User: What does this starting minibinder look like against its target, a DUF6086 family protein from Streptomyces?

Target: MSCYVTIAGKDVWNPANQVGKIFVGQVELVSRILGVESGVEPIIEDECHIDAEKFSAFTSSLSSTVRRTNNFAFRELLQGVLEVCAVLVSRAGSTVSPPVDVPDGLARAMPGFE

Starting design: SYFFFFLLQLLQDDSPEALERAARAFRAFADELRRQTSSDESQVRQLIDEMVDLFDSVVEEARQ

Backbone model:
């Protein structure tokens, strides 16, 4: 009962389906708030495809927004989404600017392939 | 951060009980954020409510 998240054909994350649904839903809400396409496609047959260029740009826009905001609640809501996105961008071989400090245990909690 | 905490709970146990526990923890976090957010910050409050609704909808779907 898990889903396969891929970026540009590379498998980057194998979450439980419910975790994957929460991730996709949170990204959709954040994408609307930022006005930036995420590149994250709907989960279909336990697969979630992500466009590499859109997702990198989205994650960088999110990183910039989190760094600029003075609103505590807004920062706290977005920080978790940003951290997960940053792990995925890194696994796809790209970088996020501004850089994101990801908790050491987060990547271990996000099982991937290889 | 709270998102990392929720992921750890779900990844260790994806049972309906664990999912409900994660949703309750997120709701408690959301309630605290609402207390710290003024009533005229409607966009932030709407995002809080939408994220709670997202968790609740995933929990309800998992019960099917």
């Amino acid at each position: 009962m898990s889903c396969y998240v891929t970026i540009a054909g590379k498998d980057v994350w194998n979450p439980a389906n419910q975790v994957g649904k929460i991730f996709v839903g949170q990204v959709e809400l954040v994408s609307r708030i930022l006005g930036v396409e995420s590149g994250v496609e709907p989960i279909i047959e336990d697969e979630c495809h992500i466009d590499a260029e859109k997702f990198s740009a989205f994650t960088s826009s999110l990183s910039s927004t989190v760094r600029r905001t003075n609103n505590f609640a807004f920062r706290e809501l977005l920080q978790g989404v940003l951290e997960v996105c940053a792990v995925l961008v890194s696994r796809a071989g790209s970088t996020v600017s501004p850089p994101v400090d990801v908790p050491d245990g987060l990547a271990r909690a996000m099982p991937g392939f290889e | 951060s709270y998102f990392f905490f929720f992921l750890l709970q779900l990844l260790q146990d994806d049972s309906p009980e664990a999912l409900e526990r994660a949703a309750r923890a997120f709701r408690a976090f959301a309630d605290e954020l609402r207390r710290q957010t003024s009533s005229d910050e409607s966009q932030v409050r709407q995002l809080i409510d939408e994220m709670v609704d997202l968790f609740d909808s995933v929990v309800e779907e998992a019960r099917q």

Expert: It has three helices. The third lays L47, M51, L54 and V58 along a largely hydrophobic target surface including I22, F74 and L77, while binder E50 and E61 form salt bridges with target R32 and K21. Binder L33, on the second helix, covers target F72, A73, E76 and L77, and the first helix reaches target L106 and A109. All structures and outcomes here are model predictions, untested by experiment.

User: What happens with E41Q, L47E and L54A?

Expert: E41 hydrogen-bonds to target N71, L47 meets F74 and L77, and L54 covers I22, G25 and Q26. The mutant ranks far lower, with no reliable pose. Adding charge and removing bulk at hydrophobic contacts probably both hurt.

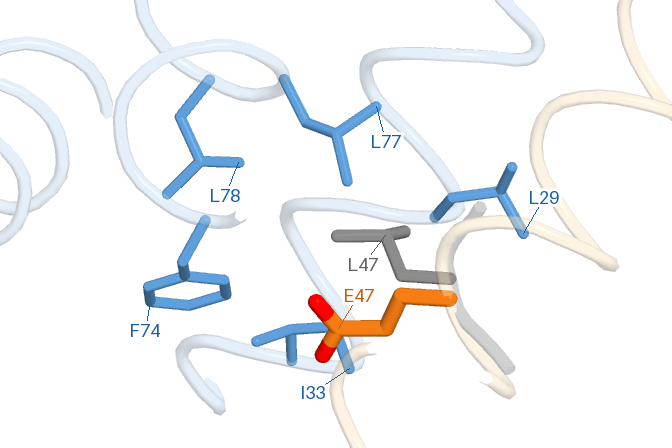
L47E, overlaid on the parent pose near target F74 and L77, with the old side chain gray, the new orange and target residues blue. Only one of the repeated predictions is pictured each time, with dashes for its possible hydrogen bonds; a bond that most other predictions lack is treated as absent in the text.

User: And S1T, D14T and E50D?

Expert: S1 and D14 graze the target; E50 contacts its L29 and R32. The set is predicted to be neutral and is not kept. T14 gains target Q18, while D50 loses the salt bridge, which seems dispensable.

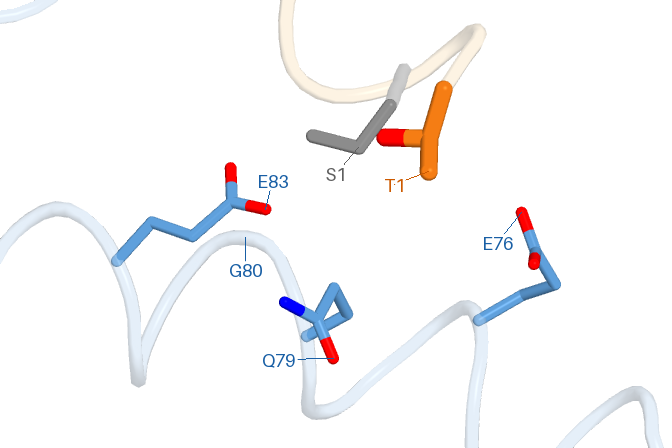
S1T near target E76, Q79 and E83.

User: What about F29R, Q43T, E50D and F55Y?

Expert: F29 skims target E76, Q43 meets I33, E50 meets L29 and R32, and F55 meets I22. Predicted binding is stronger, making this the parent sequence. Binder R29 forms a salt bridge with E76, plausibly the gain, while T43, D50 and Y55 keep their hydrophobic partners.

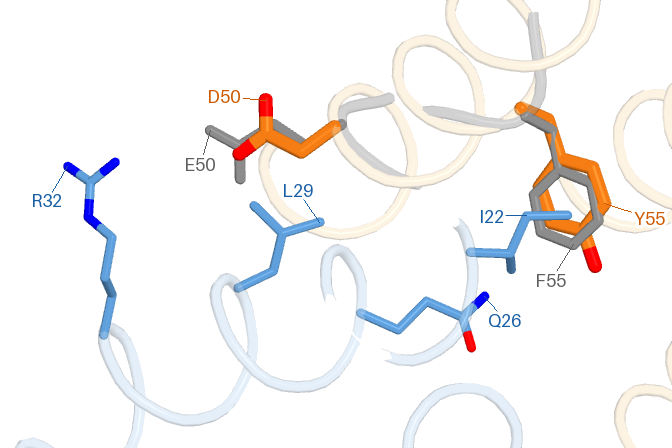
E50D and F55Y near target I22, L29 and R32.

User: How do S1N, D50W and V58F fare?

Expert: S1 brushes target Q79, D50 touches L29, and V58 sits against Q18 and I22. The mutant underperforms badly in silico. W50 reaches more of the target, but binder L54 loses I22, suggesting that the aromatics displace the third helix.

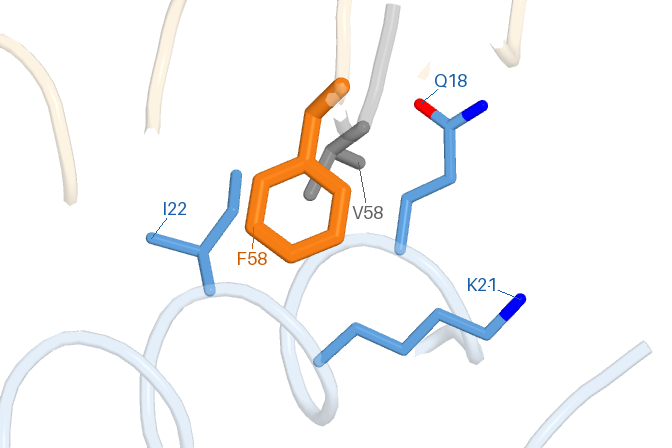
V58F beside target Q18, K21 and I22.

User: Y2E, R29P and M51V?

Expert: Y2 and R29 engage target E76; M51 contacts Q26 and L77. Predicted binding is much weaker. The salt bridge disappears and V51 reaches neither partner. Proline may also distort the second helix.

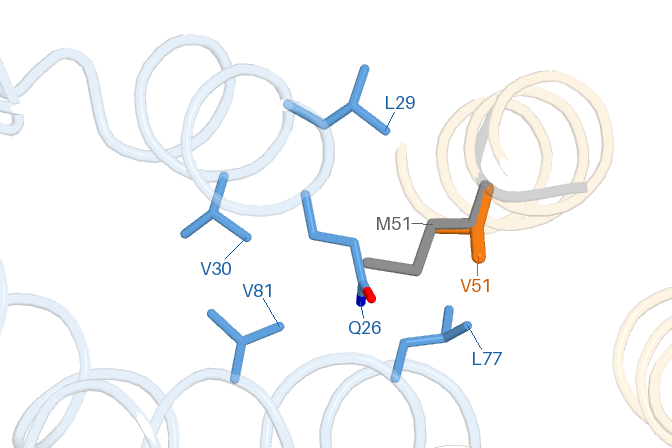
M51V near target Q26, L29 and L77.

User: What do F4I, L33N and I48W do?

Expert: F4 rests on target P103 and L106, L33 spans F72 to L77, and I48 touches L77. This mutant is inferior by the score. W48 hydrogen-bonds to target A73's backbone, but I4 shifts to E83 and N33 retains only A73, so lost hydrophobic coverage may dominate.

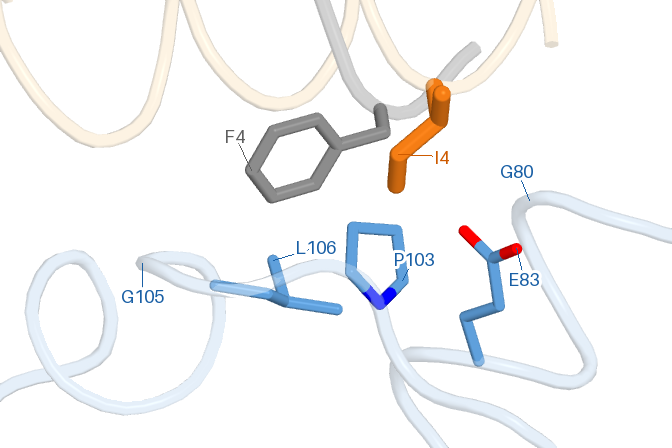
F4I near target E83, P103 and L106.

User: And S15T, L19A and V44T?

Expert: S15 has no stable contact, L19 meets target Q18, and V44 meets F74. The mutant ranks higher and becomes the parent sequence. T44 keeps F74 and hydrogen-bonds to target N71, probably suiting this partly polar edge. T15 makes a backbone hydrogen bond with Q18, which A19 now only grazes. Binder F4 moves onto target I22 and Q26, and S1 bonds to E83.

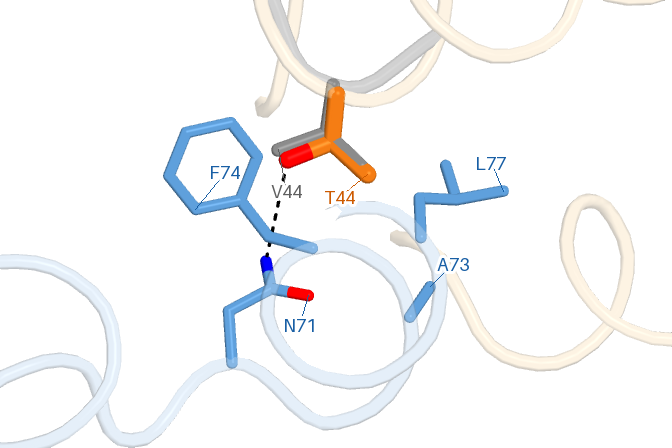
V44T beside target N71, A73 and F74.

User: What about S1H, F3H and P16Q?

Expert: S1 engages target Q79 and E83, while F3 and P16 skim E76 and Q18. These are predicted to be strongly deleterious. Neither histidine holds a contact and binder F4 loses I22 and Q26, suggesting a loosened first helix.

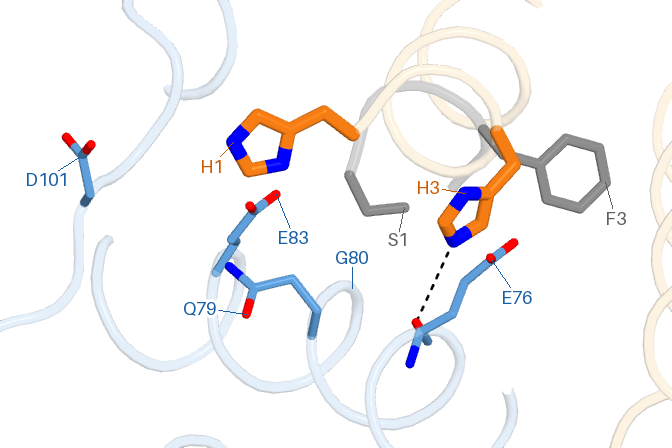
S1H and F3H near target E76, Q79 and E83.

User: Suppose we revert with A19L, R29F and Y55F?

Expert: A19 grazes target Q18, R29 pairs with E76, and Y55 touches I22. The mutant ranks far lower. L19 regains Q18 and F55 keeps I22, leaving the lost salt bridge a likely cause.

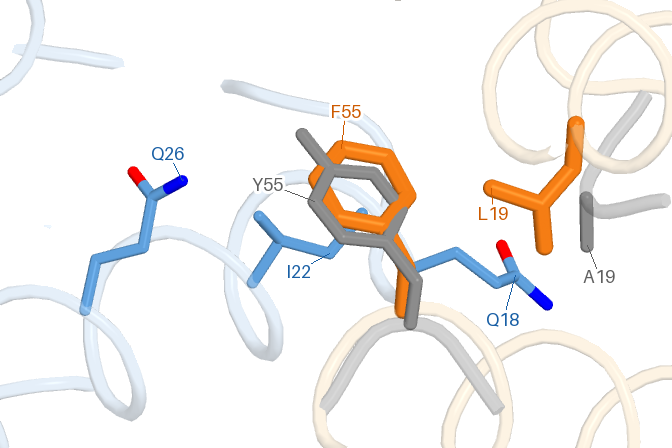
Y55F and A19L near target Q18, I22 and Q26.

User: F5A, F26I, L47W and D50S?

Expert: F5 covers target G105, L106 and A109; F26 touches L77; L47 spans L29, I33, F74 and L77; D50 meets L29. Predicted binding is far weaker. A5 keeps only L106, I26 loses contact, and W47 leaves F74 and L77, perhaps too bulky for leucine's place.

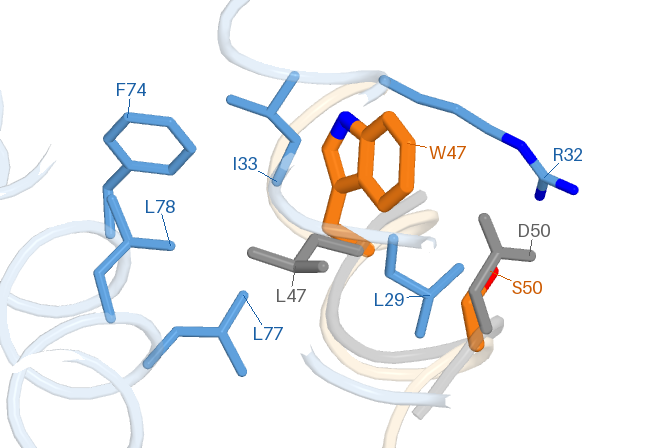
L47W and D50S near target L29, I33, F74 and L77.

User: How about Y2A, Q12I, D50F and A62K?

Expert: Y2 contacts target P103 and D50 contacts L29; Q12 and A62 touch only lightly. The mutant is markedly inferior by the score. F50 adds target G25, but the pose shifts and binder S1 and F4 lose contacts, which may outweigh it.

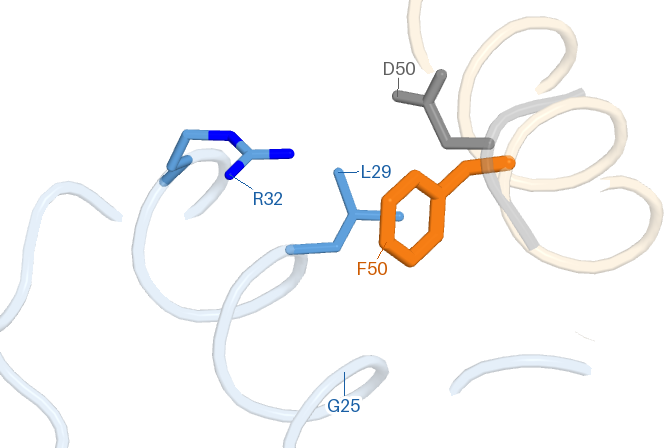
D50F beside target G25, L29 and R32.

User: And L8F, R29Q and V58T?

Expert: L8 skims target V19 and V84, R29 pairs with E76, and V58 meets Q18 and I22. The mutant ranks much lower. T58 keeps its partners, but neutral Q29 lets go of E76 and binder T44 loses N71, both plausible costs.

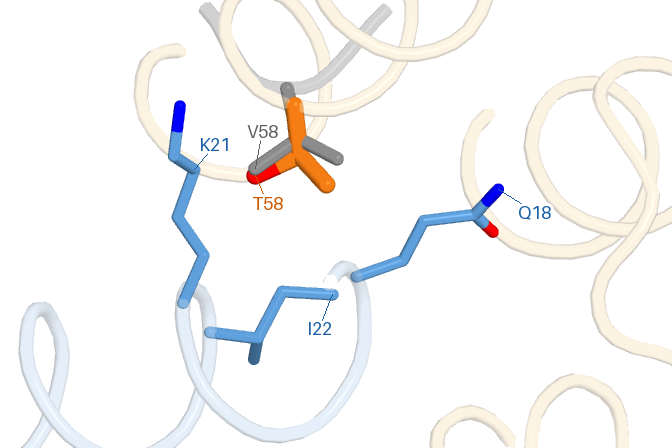
V58T beside target Q18, K21 and I22.

User: What of L11F, R29Y and Y55W?

Expert: L11 lies against target Q18 and I22, R29 against E76, and Y55 against I22. The mutant underperforms in silico. W55 keeps I22 but F11 loses both partners. Y29 hydrogen-bonds to E76, perhaps only partly replacing the charge pair.

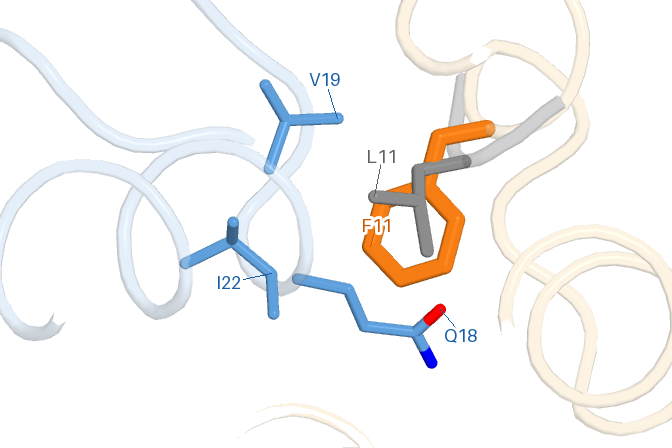
L11F near target Q18, V19 and I22.

User: L8I, A18I and E61Q?

Expert: L8 and A18 are marginal contacts; E61 forms a salt bridge with target K21. Predicted binding is much weaker. Q61 keeps a hydrogen bond without the charge, neither isoleucine holds the target, and binder F4 loses contacts. Beta-branched residues may suit these helices poorly.

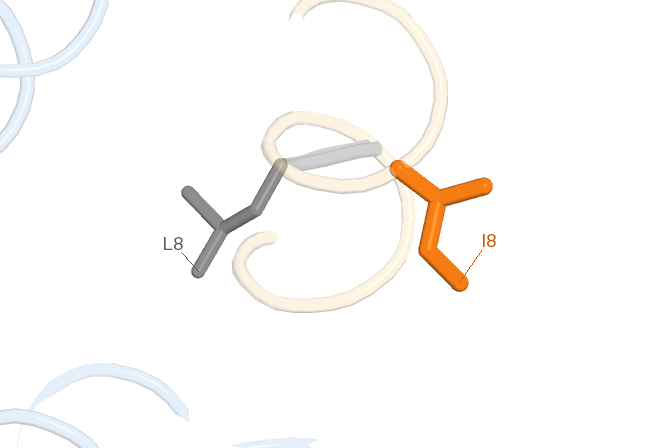
L8I, with the parent overlaid on the mutant's pose and no target residue close enough to draw.

User: What about L8W, L11A, A18I and E41K?

Expert: L8 and A18 graze the target, L11 meets its Q18 and I22, and E41 bonds to N71. The combination is predicted to be highly deleterious. W8 reaches target A109, but A11 and K41 lose their partners, probably weakening both ends of the interface.

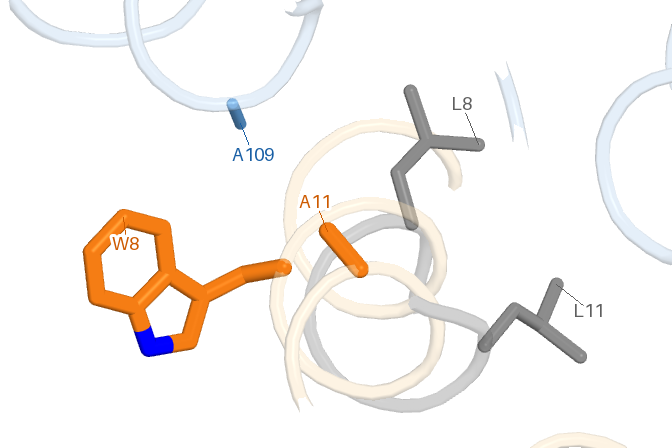
L11A and L8W near target A109, with the parent overlaid on the mutant's pose.

User: And F5L, A18G and Q36M?

Expert: F5 covers target G105, L106 and A109, A18 skims Q18, and Q36 meets F72. The mutant outperforms in silico and becomes the parent sequence. L5 keeps only L106 and G18 makes no steady contact. Methionine may suit the F72 ring better, and binder D14 gains a hydrogen bond to target N17's backbone, but no mutation is isolated.

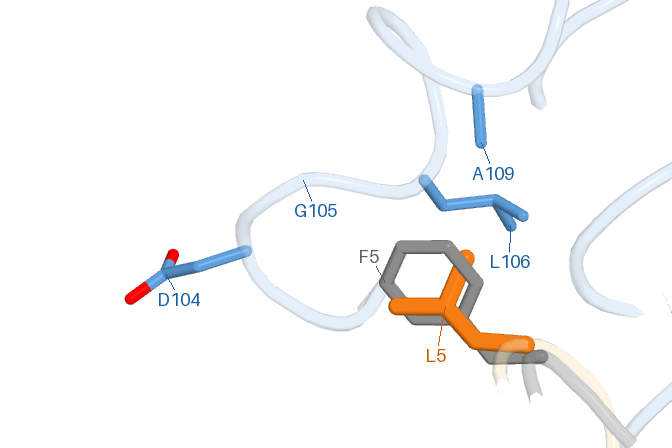
F5L beside target G105, L106 and A109.

User: How do Q12I, T15Q and D50L fare?

Expert: Q12 hydrogen-bonds to target A109's backbone, T15 to Q18, and D50 touches L29. The mutant ranks far lower. L50 keeps L29, but both hydrogen bonds vanish, possibly freeing the binder's first helix and loop.

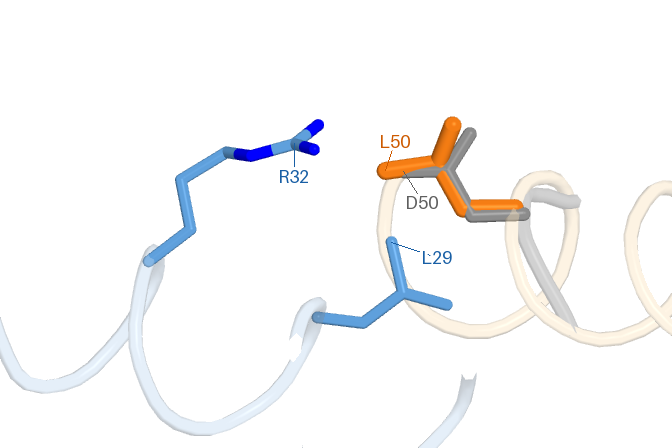
D50L near target L29 and R32.

User: Which design comes out best?

Expert: The one carrying F5L, S15T, A18G, L19A, F29R, Q36M, Q43T, V44T, E50D and F55Y. It ranks far higher than the start, with a confidently predicted interface.

Final design: SYFFLFLLQLLQDDTPEGAERAARAFRARADELRRMTSSDESTTRQLIDDMVDLYDSVVEEARQ

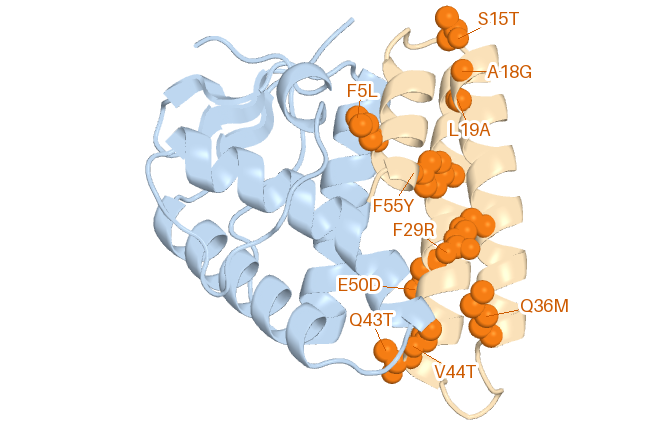
The final complex, with the target pale blue, the binder pale orange and side chains that differ from the start as orange spheres.

User: So what does this target want?

Expert: The predictions favor medium-sized hydrophobic side chains at binder L11, L33, L47, M51, L54 and V58, with aromatic F4 and Y55 also meeting target I22, and M36 against F72. Around them, they favor complementary charges, binder R29 with target E76 and E61 with K21, and hydrogen bonds from E41 and T44 to N71, Q12 to A109, and the D14–T15 loop to N17 and Q18.

They disfavor removing those charges, shrinking the central hydrophobic residues, placing charge or tryptophan at binder position 47, and bulky hydrophobics at 50. Since mutations always come in groups, each preference is an inference, and an added contact alone does not ensure stronger predicted binding.